A minibinder against a Pseudomonas globin domain

The starting design is a helical minibinder of 66 residues that lays its third helix against a largely helical face of a globin domain-containing protein from Pseudomonas. All structures here are computed, so every effect on binding is a prediction and not a measurement.

Target sequence: MALDNAAIQLIKQSAAAIKGQSAEINRLVYQNLNQYHPTAYALLQRAGLPPLASIVASYAASIDNLEPFLKHAPKIAQVHHRIDLQEEHFEMVASALFTAFRQVLDRETLCDAAIQAWRSAYEQLANTLIRLQRELQTAVL

Starting binder sequence: SMNMPLEERRELLLPIVEAIVKKYGGIMSEEEIKKIVRKLVKEMLGYENEDEIELTVELLYYLAKN

A model of the two together, with the target as the first chain:
């Protein structure tokens, strides 16, 4: 789902709650990932188990100005390429992450429309990184 | 106040954060290191928007560890 103004407002209204619980969400993301997708978990161990909830929350909260992300995204894609992270792993991470969101925050704090907005923000982030990684795989430069 | 362009200040910042993580990563917690990085982002890049600052801190820390 493309991010329109309504989705951006849902993210901004819930961002404080997600950030306030980011340590617990990060723990549960990796618990879920290790349980259901242990191969993806192993790959992310090689990148030091980045704080996925914190990164996604900061990305989504700054959705109005992504210059900081876009400047660093090529280097992030190089890390993903080095650890052999594939496109399919991004969906496994999404499943683990949004399961963790639901485990930690109730529907009054994070309604279904808000979760869909956060998932759309994650998909935008993932698609950018996937595109950059494909360029690395095909580049002769 | 920095007298070089923003892009050059950005390029300078990553190696500084890498050095901090390398030297203090076994001594200071992630949160303590990120407080230092946050100060550097504000002072060296001049960012004022809190969401942009937090995103930059998270990305620099992630890259510095990898």
């Amino acid at each position: 789902m493309a991010l329109d103004n309504a989705a951006i407002q849902l993210i901004k209204q819930s961002a404080a709650a997600i950030k306030g619980q980011s340590a617990e969400i990060n723990r549960l993301v990796y618990q879920n990932l290790n349980q259901y997708h242990p191969t993806a978990y192993a790959l992310l161990q090689r990148a030091g188990l980045p704080p996925l909830a914190s990164i996604v929350a900061s990305y989504a909260a700054s959705i109005d100005n992504l210059e900081p992300f876009l400047k660093h995204a090529p280097k992030i894609a190089q890390v993903h390429h080095r650890i052999d992270l594939q496109e399919e792993h991004f969906e496994m991470v999404a499943s683990a992450l949004f399961t963790a969101f639901r485990q930690v925050l109730d529907r009054e704090t994070l309604c279904d429309a808000a979760i869909q907005a956060w998932r759309s923000a994650y998909e935008q982030l993932a698609n950018t990184l996937i595109r950059l990684q494909r360029e690395l795989q095909t580049a002769v430069l | 106040s920095m007298n070089m362009p923003l892009e050059e200040r950005r390029e300078l910042l990553l190696p500084i954060v890498e050095a901090i993580v390398k030297k203090y990563g076994g001594i200071m917690s992630e949160e303590e290191i990120k407080k230092i990085v946050r100060k550097l982002v504000k002072e060296m890049l001049g960012y004022e928007n809190e969401d942009e600052i937090e995103l930059t801190v998270e990305l620099l820390y992630y890259l510095a560890k990898n």

Along that helix, binder residues L55, L59, Y62 and L63 cover a patch that includes target P50, Y59, F69, H72 and I76. At one end, binder D51 forms a salt bridge with target K19, and binder E52 hydrogen-bonds to target N65. At the other, binder N66 meets target A47, V79 and R82. From the first helix, binder R10 pairs with target E67.

The first mutant combines L14Q, L55H and L63S, and the predicted consequence is weakened binding. In the baseline, meaning the best design so far, binder L14 rests on target K75, L55 on target S58, Y59 and F69, and L63 on target H72, K75 and I76. The mutant has no reliable bound position. Making three leucines polar probably costs hydrophobic contact, though their shares cannot be separated.

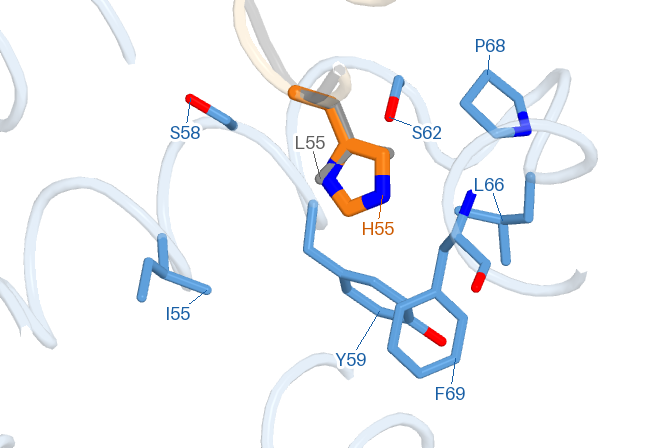
L55H on the baseline pose near target S58, Y59 and F69, with the old side chain gray, the new one orange and target residues blue. Only one of the repeated predictions is pictured each time, with dashes for its possible hydrogen bonds; the text goes by what most predictions agree on, which may be fewer bonds.

When you put L55F into the binder, predicted affinity falls. The leucine lies against target S58, Y59 and F69, whereas the mutant cannot be placed with confidence. Phenylalanine is also hydrophobic, so size or shape seems to matter here.

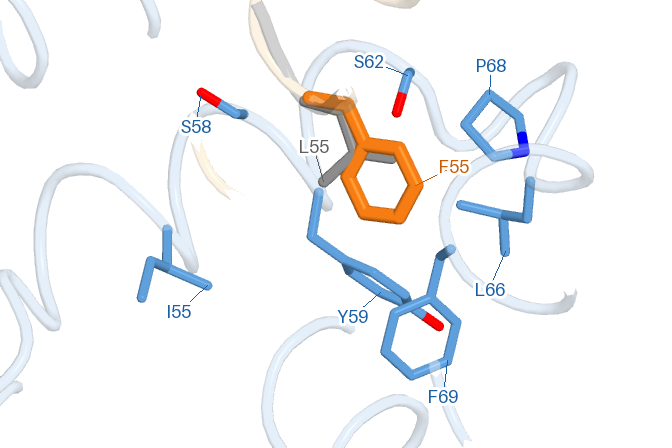
L55F on the baseline pose, beside target S58, Y59 and F69.

Swap in Y62F and the design is expected to bind more weakly. The tyrosine sits on target P50 and I76, and the mutant's placement is uncertain. Only the hydroxyl is removed, which suggests a polar role that the baseline contacts do not reveal.

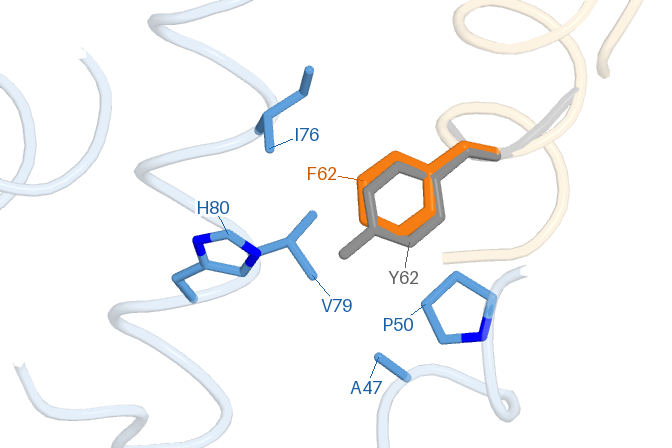
Y62F on the baseline pose, with target P50, I76 and H80.

With Y62I, the modeled binder holds the target less firmly. No dependable pose emerges. A short, branched side chain may fail to span target P50 and I76, and like phenylalanine it lacks the hydroxyl.

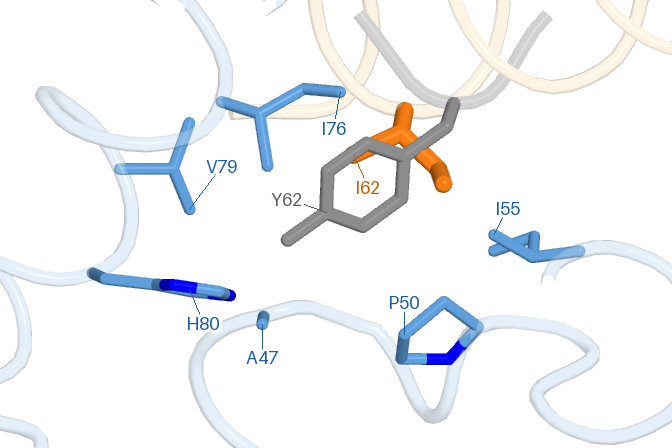
Y62I among target P50, I76, V79 and H80.

The computed consequence of K34H, L63R and N66E together is weaker binding. Binder K34, in the second helix, only grazes target P51. Binder L63 contacts target H72, K75 and I76, and the terminal N66 hydrogen-bonds to the backbone of target A47. Arginine near target K75 may be repelled, and glutamate lacks asparagine's donor group, but without a trustworthy pose both explanations are tentative.

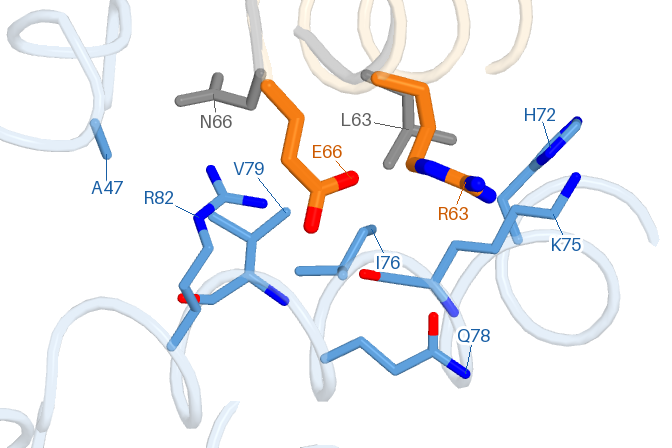
N66E and L63R on the baseline pose, near target A47, K75 and R82.

When V17E, T56K and L63I go in together, predicted affinity drops. Binder V17 has no lasting target contact, T56 just brushes target P68, and L63 lies on target H72, K75 and I76. The mutant finds no convincing pose. New charges could disturb the binder's own fold, but no single substitution can be blamed.

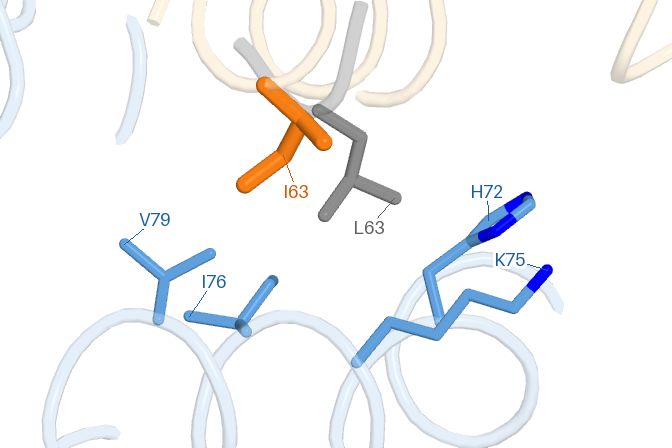
L63I on the baseline pose, against target H72, K75 and I76.

Swap in N66T and the design is predicted to bind much like the baseline, which stays in place. Threonine keeps contact with target A47 and V79 but loses the hydrogen bonds to target A47 and R82. Meanwhile, binder L55 gains contact with target S62, and binder Y62 with target I55. Either those bonds contribute little or the added packing offsets them.

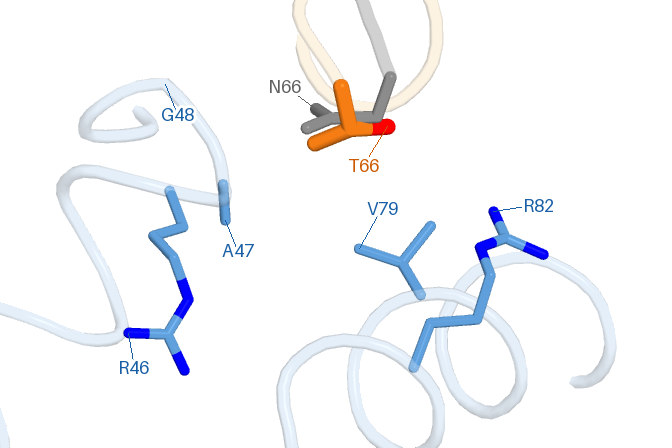
N66T beside target A47, V79 and R82.

With E58D, the modeled binder holds the target more firmly. This third-helix glutamate only skims target P51, S54, I55 and S58, whereas aspartate hydrogen-bonds to S54 and settles against I55. The charge is unchanged, so the shorter side chain probably positions its carboxylate better, with less flexibility to lose on binding. E58D joins the baseline.

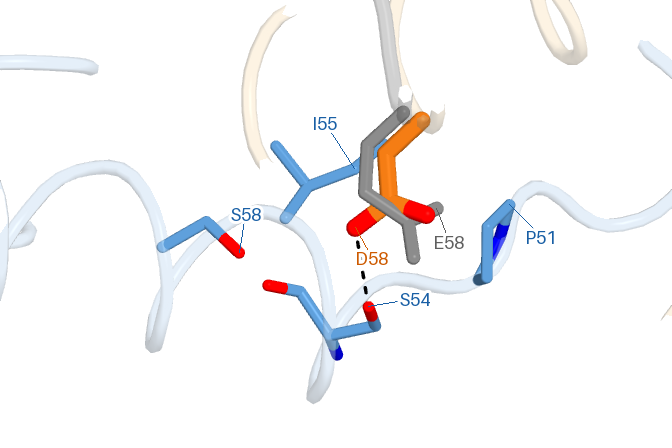
E58D with target P51, S54, I55 and S58.

The predicted consequence of E7P, R10F and K65G is weakened binding. In the baseline, binder R10 lies against target H72 and the like-charged K71, while binder E7 and K65 graze target K71 and G48, respectively. The mutant sits differently, with P7 on target Y30, F10 on target P50 and P51, and G65 without a steady partner. Proline and glycine both tend to destabilize helices, which may contribute.

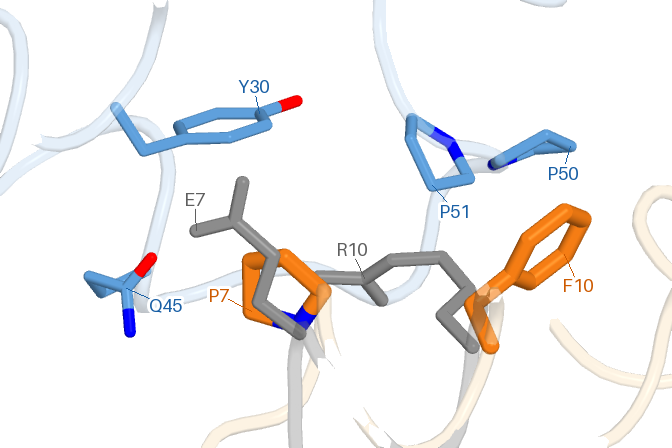
R10F and E7P near target Y30, P50 and P51, with the old binder laid onto the new pose.

When you put L14R, K34M and L55Q into the binder, computed affinity falls sharply, and the pose becomes uncertain. Binder K34 has only a glancing contact with target P51, so the leucines are likelier causes. Arginine brings positive charge toward target K75, and glutamine offers a polar amide to the rings of target Y59 and F69.

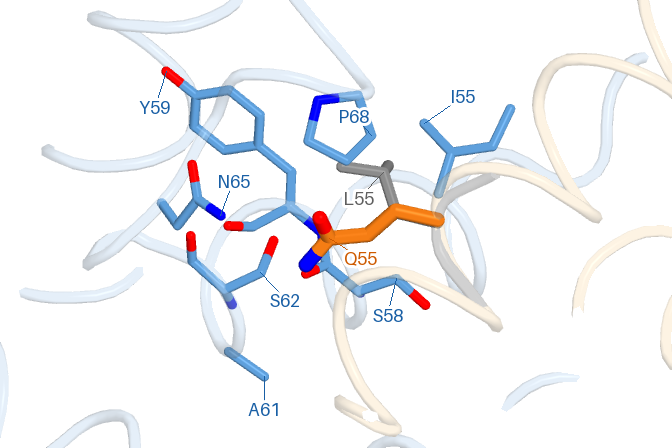
L55Q on the baseline pose, near target I55, S58 and Y59.

Swap in E11Q and the design is expected to be a far weaker binder. In the baseline, this first-helix glutamate forms a salt bridge with target K75, while the mutant has no reliable placement. Glutamine is similar in size but neutral, which points to the charge as the important feature.

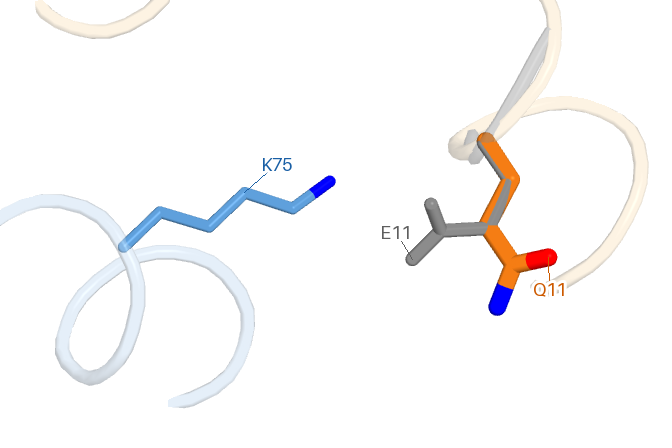
E11Q on the baseline pose, opposite target K75.

With E52F, L55H and T56Q, the binder is predicted to hold the target far less firmly. Phenylalanine cannot reproduce the hydrogen bond from binder E52 to target N65, and histidine replaces the leucine on target S58, Y59 and F69. Binder T56 has only marginal contact with target P68 and H72. The first two changes are plausible causes, but no credible pose is available to check them.

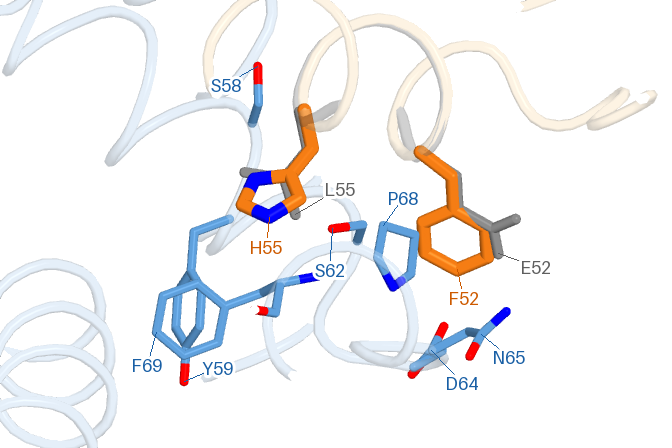
L55H and E52F on the baseline pose, with target Y59, N65 and F69.

The computed consequence of P15E, E54Q and L63I is greatly strengthened binding. Binder position 15 has no steady target contact before or after, Q54 grazes target S54 as well as S58, and I63 keeps the leucine's partners, target H72, K75 and I76. Elsewhere, binder L55 gains target I55 and binder Y62 gains target V79, while binder D51 loses target S62. These small shifts do not clearly explain so large a gain. L63I also appears in an earlier, poorer mutant, so the credit stays with the group, and all three enter the baseline.

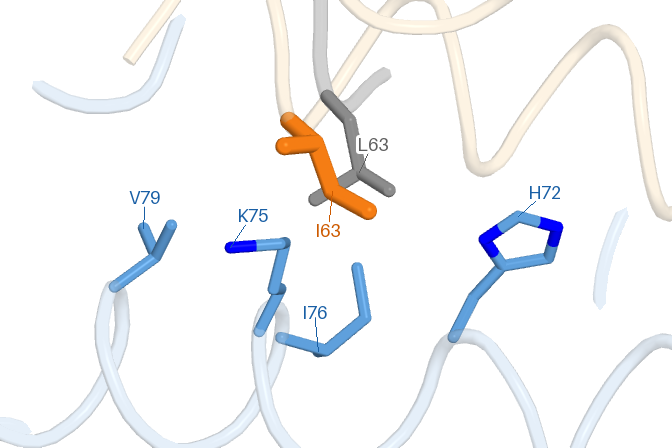
L63I among target H72, K75, I76 and V79.

When you put K34R into the binder, predicted affinity holds. Both side chains are positive and merely brush target P51, consistent with a peripheral position. The baseline keeps its lysine.

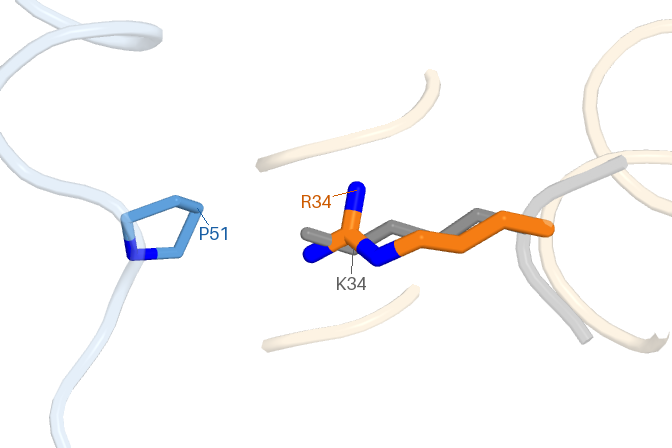
K34R next to target P51.

Swap in D51L and the modeled design ends up a far weaker binder, with no dependable pose. The aspartate pairs with target K19 and rests against target S58 and A61. Leucine cannot form that salt bridge, which probably explains the loss.

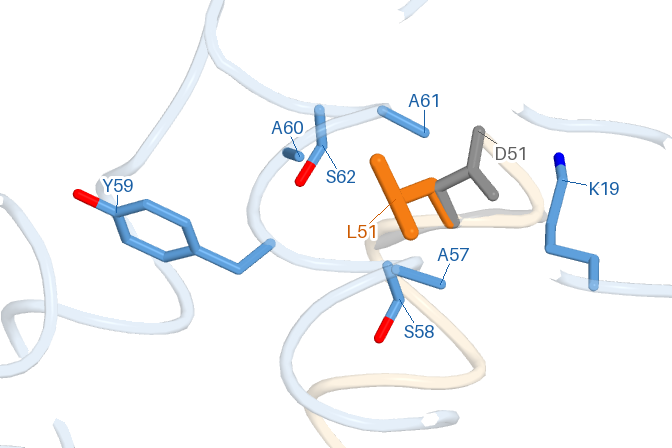
D51L on the baseline pose, near target K19, S58 and A61.

With D51M, the binder is expected to hold the target far less firmly. Methionine still touches target K19 and A61, and binder R10 gains packing against target E67, but the salt bridge to K19 is gone. Together with D51L, this suggests that nonpolar contact cannot replace the charge pair.

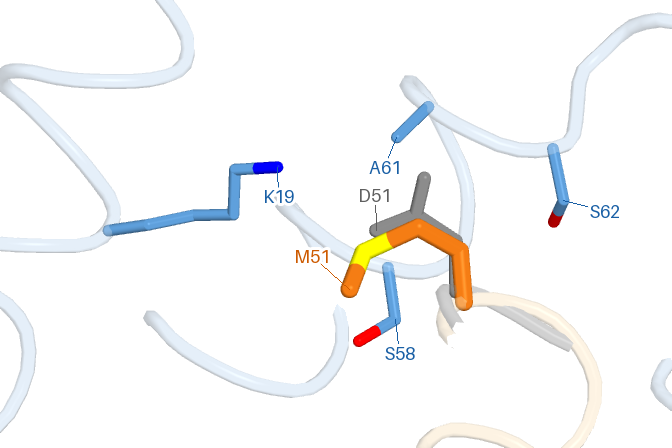
D51M with target K19, S58, A61 and S62.

The best design overall carries P15E, E54Q, E58D and L63I. It is predicted to bind far better than the start, and its interface is modeled with confidence.

Final binder sequence: SMNMPLEERRELLLEIVEAIVKKYGGIMSEEEIKKIVRKLVKEMLGYENEDEIQLTVDLLYYIAKN

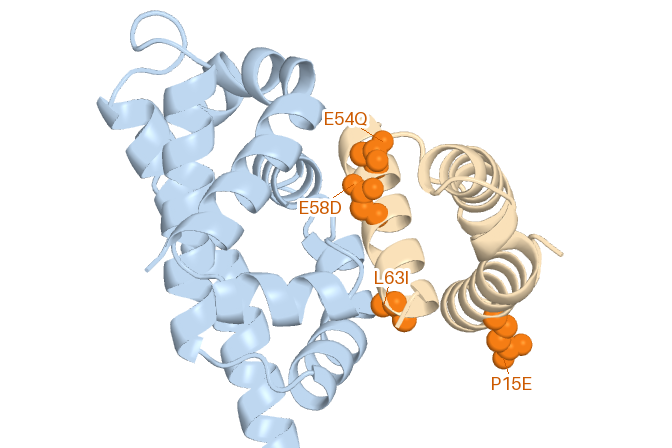
The final complex, with the target pale blue, the binder pale orange and side chains that differ from the start as orange spheres.

For this target, the predictions favor a helix with a closely fitted hydrophobic face. Binder L55 meets target I55, Y59 and F69, while binder L59 and I63 cover target H72 and I76. Tyrosine is preferred at binder position 62, where the final model shows a hydrogen bond to target H80, a possible reason that phenylalanine and isoleucine fall short.

Around that face, they favor aspartate at binder position 51 for target K19, and the short reach of aspartate at 58 for target S54. Glutamate at binder position 11 is also worth keeping, although its bridge to target K75 is not among the final model's main contacts. Binder position 34 tolerates arginine, and 66 tolerates threonine. The predictions argue against neutralizing binder E11 or D51, removing the hydroxyl of Y62, or enlarging L55 to phenylalanine. Polar residues at binder position 55 also look unfavorable, though they appear only alongside other substitutions.